The target is large ribosomal subunit protein bL12c, with the sequence: MNKVQNIIDQLKDLTLLEAADLVKQIEETFNVSATAAAAPINMVAATAGAGSAEAVEEKTEFDLILEDVPADKKIAVLKVVRGLTGLGLKEAKDLVEAAPKPIKEGMSKADAEAGKKQLEEAGAKATLK

The starting design is an 85-residue minibinder with the sequence: SSEEERERAKLELAELLIELSKGVVEYLKEDYKRMMKAKVAILLRIVKLFLQIVKKYAPNDEEAKKIVAKIESEVETLEIKVALQ

The site has two parts. Binder helices 1 and 2 cover a largely hydrophobic surface running from target Val4 to Ala34. Helix 3 meets a second patch, where target Ile75, Leu78 and Leu89 lie among the basic Lys79, Arg82 and Lys93. All structures and binding effects here are computed rather than measured, and may be mistaken.

## Design 1: Y27D, E76D, I80F

Together, Y27D, E76D and I80F have a neutral predicted effect. On helix 1, Asp27 forms a salt bridge with target Lys12 but approaches the like-charged target Asp9. On helix 3, the shorter Asp76 loses the salt bridge to target Arg82, and Phe80 keeps the hydrophobic contacts but leaves target Lys79. Gains and losses may cancel.

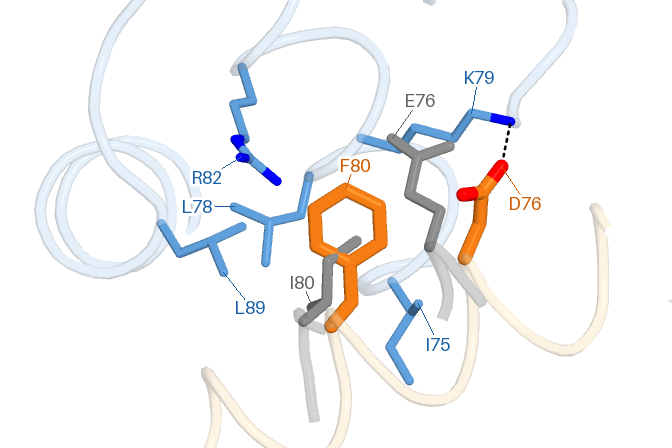
I80F and E76D near target Ile75, Leu78, Lys79, Arg82 and Leu89, with old side chains gray, new ones orange and target residues blue. Each close-up shows one of several predicted models, with close polar atoms joined by dashes; the text follows the consensus of the predictions, so the two can differ.

## Design 2: L20I, L49Y, Q52L

The modelled interface deteriorates with L20I, L49Y and Q52L. Originally, binder Leu20 rests on target Val4 and Ile7, Leu49 nestles among target Val23, Ile26 and Val32, and Gln52 hydrogen-bonds to the backbone of target Ser33. The variant cannot be placed reliably, so crowding by tyrosine and loss of that bond are only possible causes.

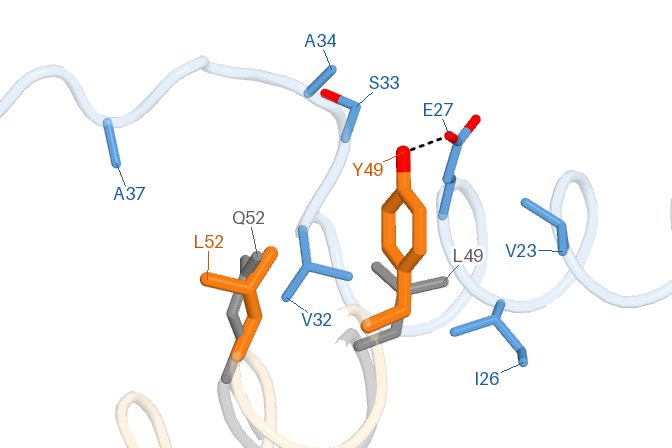
L49Y and Q52L beside target Val23, Ile26, Val32 and Ser33.

## Design 3: L13V, K39Y, Q52M

For L13V, K39Y and Q52M, the predicted effect is negative. Binder Leu13 had touched target Phe30, while Lys39 on helix 2 had hydrogen-bonded to the backbone of target Lys12 and Leu14. Tyrosine may not reproduce those bonds, and methionine cannot replace that of binder Gln52, but the new arrangement is too uncertain to assign blame.

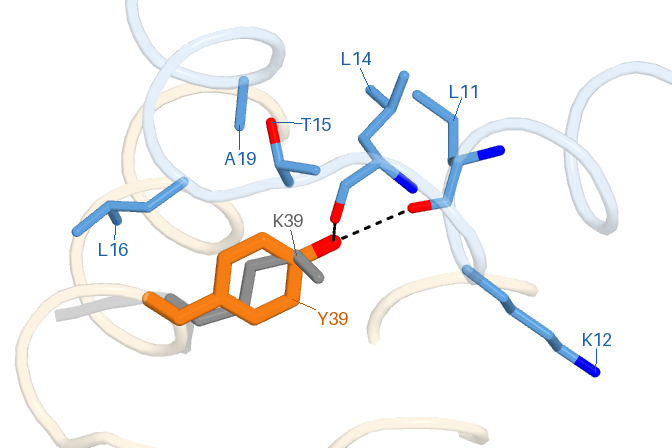
K39Y with target Lys12, Leu14 and Leu16.

## Design 4: E19S

E19S leaves the modelled interface about as good as before. Both glutamate and serine at this helix 1 position contact target Val4, suggesting that neither length nor charge matters much here. The starting design remains the running best.

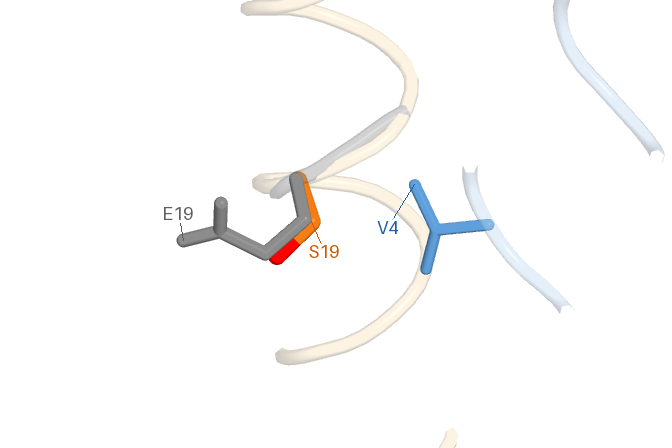
E19S next to target Val4.

## Design 5: Y27W

The predicted effect of Y27W is positive, and this design becomes the running best. Tyrosine on helix 1 lay against target Lys12; tryptophan keeps that contact and also reaches target Leu11. Its larger ring probably buries more hydrophobic surface, outweighing a few contacts lost elsewhere.

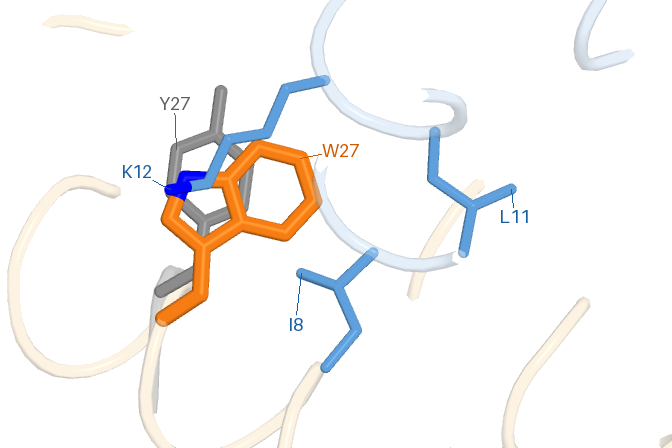
Y27W alongside target Ile8, Leu11 and Lys12.

## Design 6: I42V, I46L, L49A, S73D

With I42V, I46L, L49A and S73D, the modelled interface improves, and all four are carried forward. On helix 2, Val42 retains target Leu16, Ala19 and Ala20, Leu46 adds target Leu11, and Ala49 keeps only target Ala34. On helix 3, Asp73 turns a hydrogen bond with target Lys79 into a salt bridge. The added packing and charge pairing are plausible contributors, though neither is tested alone.

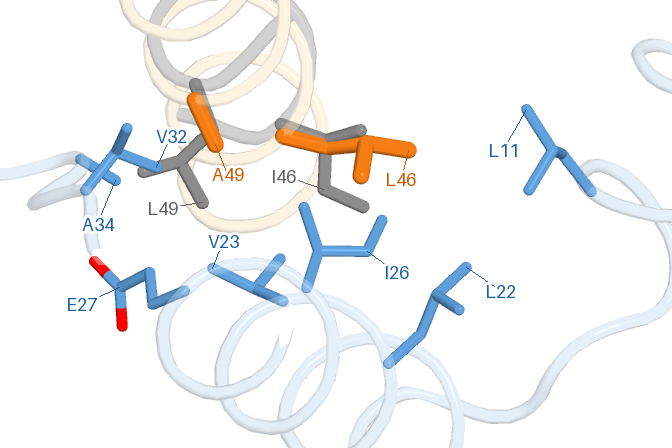
L49A and I46L with target Leu11, Leu22, Val23, Ile26 and Ala34.

## Design 7: I80D

I80D has a negative predicted effect. Isoleucine on helix 3 sat among target Ile75, Leu78, Lys79 and Leu89, whereas aspartate finds no lasting partner. The salt bridges from binder Asp73 and Glu76 also disappear. Burying a carboxylate against hydrophobic residues is costly, which probably dislodges the helix from this patch.

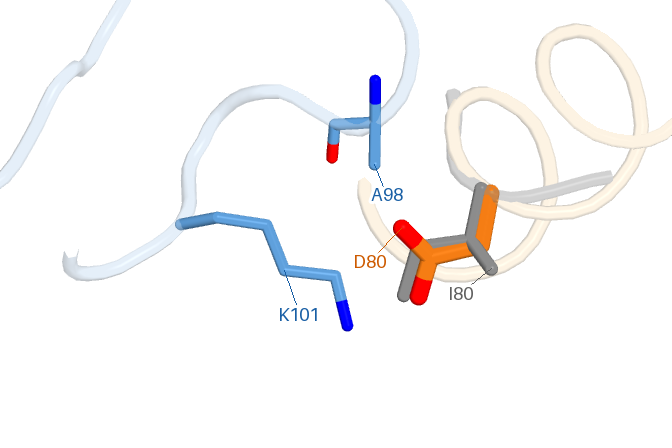
I80D, with the old binder laid onto the new pose, and target Ala98 and Lys101.

## Design 8: A83L

The modelled interface improves with A83L, which joins the running best. Near the end of helix 3, alanine reached only target Leu89, while leucine extends to target Lys90 and Lys93 as well. Lysine has a long hydrocarbon stem beneath its charge, so the gain likely reflects extra nonpolar packing.

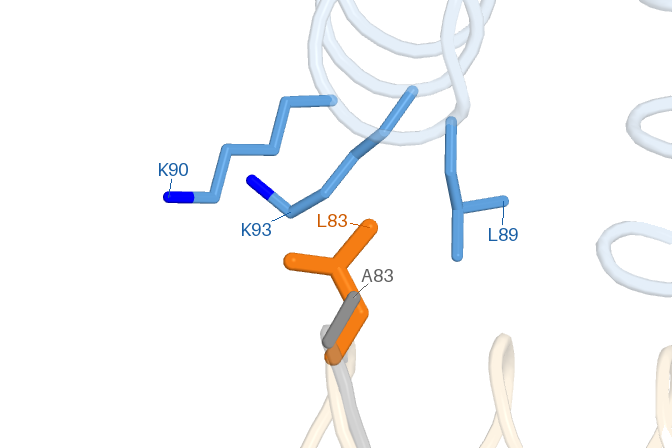
A83L beside target Leu89, Lys90 and Lys93.

## Design 9: R45Q, E79N, I80L

Combining R45Q, E79N and I80L gives a negative predicted effect. On helix 2, Arg45 lay against target Val23, which glutamine only grazes. On helix 3, Asn79 settles on target Leu89, and Leu80 keeps the hydrophobic contacts while losing target Lys79. Looser packing at binder position 45 could be responsible, but this design does not separate the substitutions.

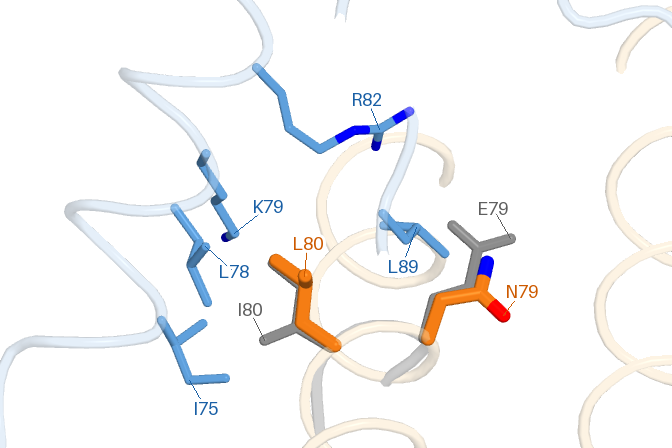
I80L and E79N with target Ile75, Leu78, Lys79, Arg82 and Leu89.

## Design 10: F50L

F50L makes no appreciable predicted difference and is not kept. Either side chain on helix 2 only brushes target Ile26, so there is apparently little to lose by replacing the ring with a smaller hydrophobic group.

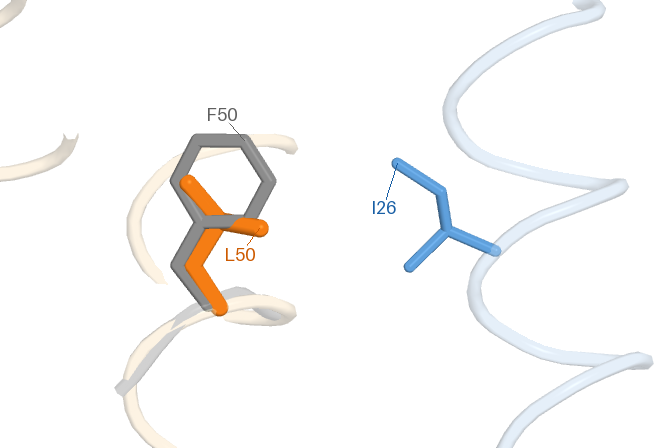
F50L near target Ile26.

## Design 11: G23L, L46F, E79W, I80W

Under G23L, L46F, E79W and I80W, the modelled interface deteriorates sharply. Binder Gly23 and Glu79 were peripheral, but Leu46 fitted against target Leu11, Leu22 and Val23, and Ile80 occupied the second patch. Every substitution adds bulk, so overfilling is a reasonable inference, although no dependable structure emerges to confirm it.

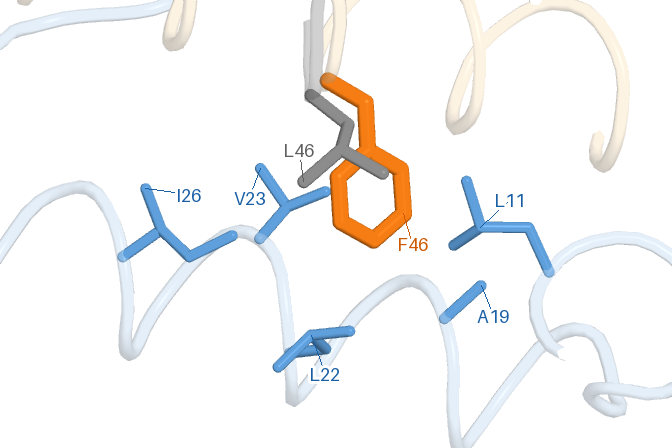
L46F among target Leu11, Ala19, Leu22, Val23 and Ile26.

## Design 12: L16F, M36S, I53V, Y57L

The predicted effect of L16F, M36S, I53V and Y57L is neutral, leaving the running best unchanged. On helix 1, Phe16 turns glancing contact into packing with target Lys3, Val4 and Ile7. On helix 2, Val53 still meets target Phe30 and Val32, but Leu57 loses target Phe30. Binder Ser36, in a loop, gives up a marginal touch on target Leu16. The gain on one helix may offset these losses.

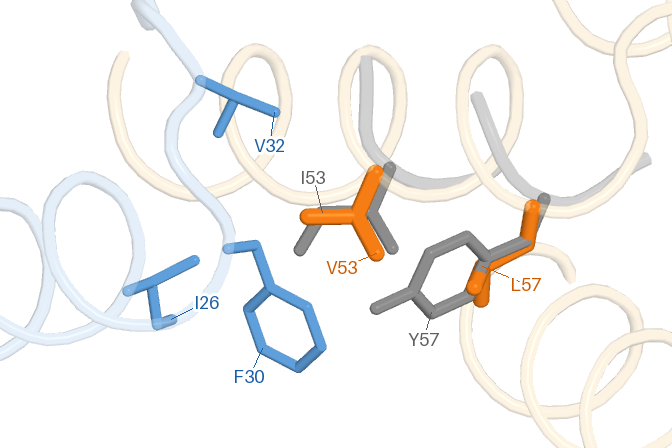
I53V and Y57L with target Ile26, Phe30 and Val32.

## Design 13: E19N, L20E, I53L

E19N, L20E and I53L have a strongly negative predicted effect. Binder Leu20 covered target Ile7 and Ile8; glutamate instead puts a charged side chain against target Val4 and Ile7. Binder Asn19 loses a faint contact, Leu53 keeps its partners, and Leu13 parts from target Phe30. An unpaired charge on hydrophobic surface is the likeliest cause, though it is not isolated.

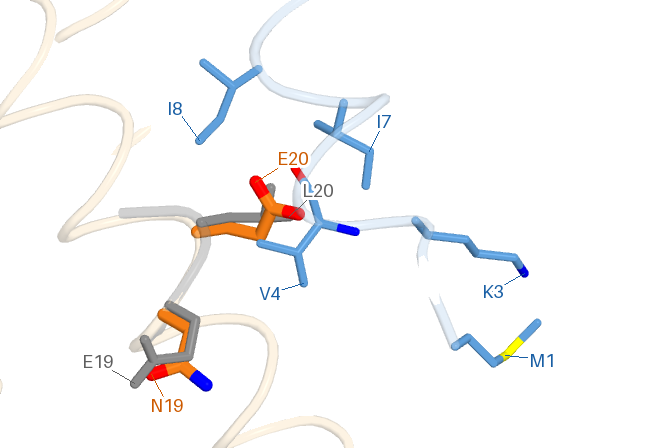
L20E and E19N near target Val4, Ile7 and Ile8.

## Design 14: T77V

The modelled interface deteriorates with T77V. Threonine on helix 3 hydrogen-bonded to target Lys79, whereas valine only skims that residue and target Ile75. Because the two side chains are similar in size and shape, the missing hydroxyl is the probable explanation.

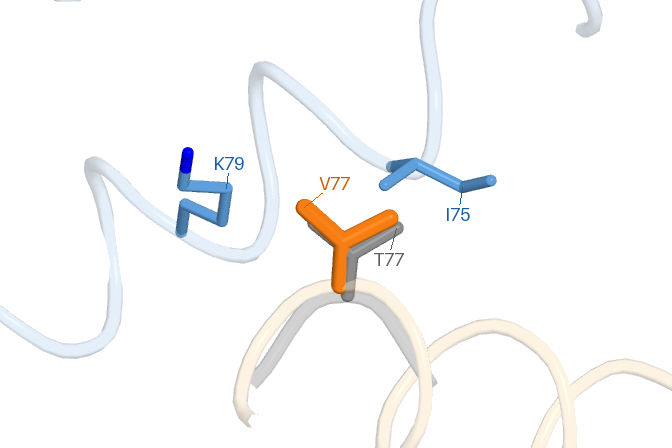
T77V beside target Ile75 and Lys79.

## Design 15: K48L, E79Q, I80L

With K48L, E79Q and I80L, the modelled interface improves greatly, giving a new running best. On helix 2, Leu48 contacts target Ala34 as lysine did. Binder Gln79 rests on target Leu89, which glutamate scarcely reached, and Leu80 holds target Ile75, Leu78 and Leu89 while releasing target Lys79. Binder Leu84 gains target Ile75 and Leu78, and binder Phe50 gains target Ile26, suggesting a closer overall fit. I80L also appears in design 9, so the accompanying substitutions evidently matter.

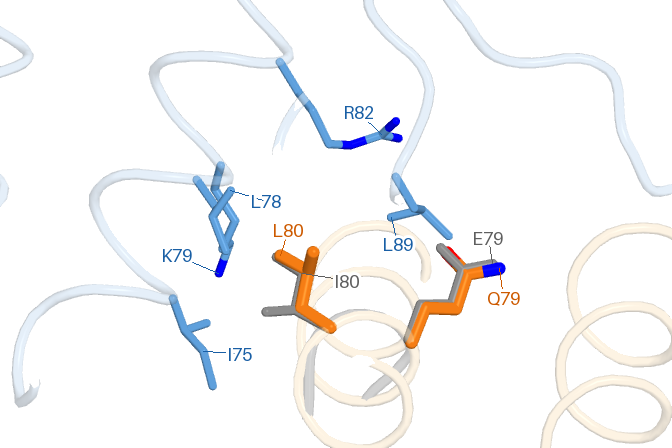
I80L and E79Q with target Ile75, Leu78, Lys79, Arg82 and Leu89.

## Design 16: W27Y, L48Q, E76I, L84Y

For W27Y, L48Q, E76I and L84Y, the predicted effect is strongly negative. Binder Tyr27 no longer reaches target Leu11, Ile76 cannot form the salt bridge with target Arg82, and Tyr84 loses target Ile75. Binder Gln48 still touches target Ala34. Losses on both parts of the site probably add up.

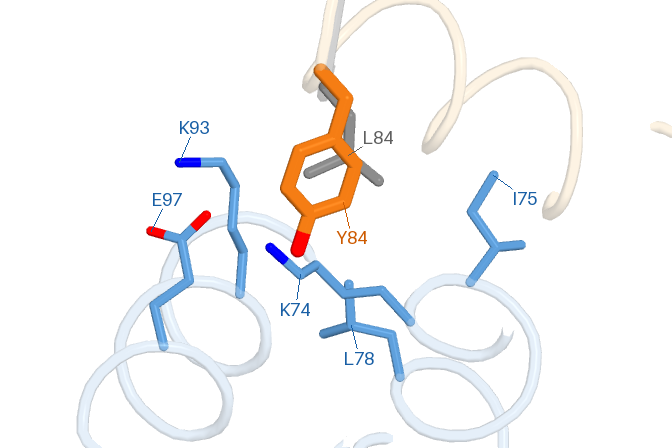
L84Y among target Lys74, Ile75, Leu78, Lys93 and Glu97.

## Design 17: L48Q

On its own, L48Q has a neutral predicted effect, and leucine stays. Both side chains contact target Ala34, so this position seems not to require a hydrophobic residue. This points to the other substitutions as the source of the decline in design 16.

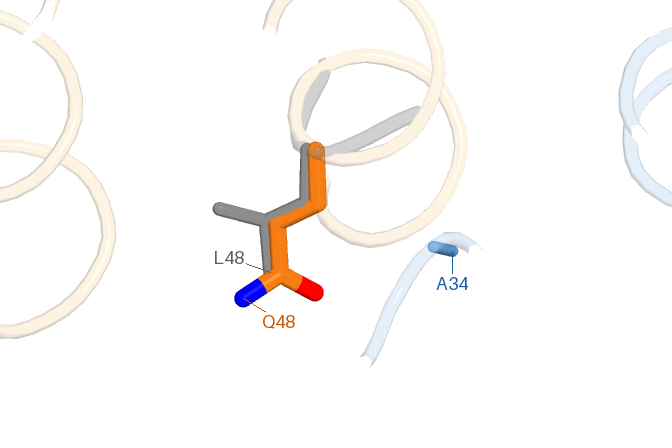
L48Q next to target Ala34.

## Design 18: L80I

The modelled interface deteriorates with L80I. Isoleucine regains target Lys79, but binder Leu84 loses target Ile75 and Leu78. Leucine branches farther from the backbone, which may let the end of helix 3 seat more closely. The reversal supports a contribution from I80L in design 15, without crediting it with the whole gain.

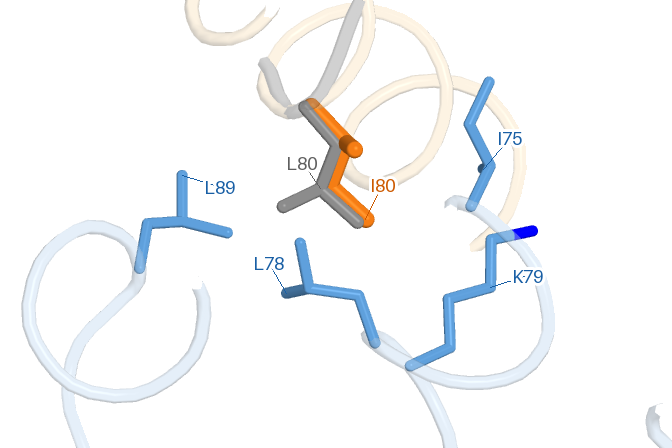
L80I with target Ile75, Leu78, Lys79 and Leu89.

## The resulting binder

Design 15 is the best overall, with the sequence: SSEEERERAKLELAELLIELSKGVVEWLKEDYKRMMKAKVAVLLRLVLAFLQIVKKYAPNDEEAKKIVAKIEDEVETLQLKVLLQ

It carries Y27W, I42V, I46L, K48L, L49A, S73D, E79Q, I80L and A83L. Its interface is modelled with confidence and is predicted to be far better than that of the starting design.

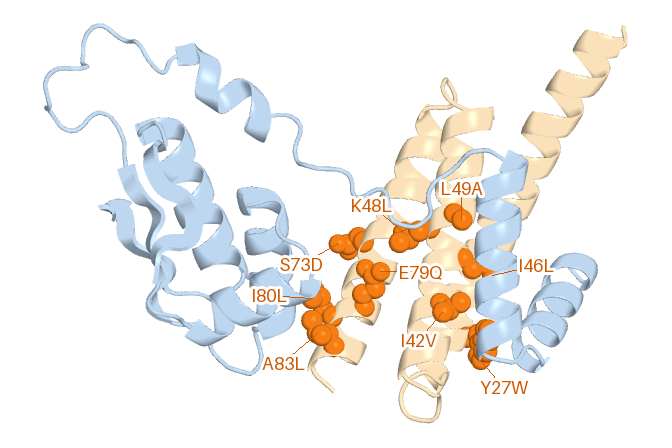
The final complex, with the target pale blue, the binder pale orange and side chains that differ from the start as orange spheres.

On the first part of the site, the predictions favor well-fitted hydrophobic side chains. Binder Trp27, reaching target Leu11 and Lys12, has the most direct support. Binder Leu20, Val42, Leu46 and Ile53 cover the adjoining nonpolar surface, and Lys39 hydrogen-bonds to the target backbone, although these positions are varied only in combination. Binder positions 19, 48 and 50 tolerate the single substitutions tried.

On the second patch, the predictions favor leucine at binder positions 80 and 83, with Leu84 packing alongside. Around them belong polar partners for the target's basic residues: a hydroxyl at binder position 77 for target Lys79 and, less certainly, acids at binder positions 73 and 76 for target Lys79 and Arg82. The predictions argue against an acid at binder position 80, and probably at 20, against removing the hydroxyl of binder Thr77, and against enlarging several interface side chains to bulky aromatics at once.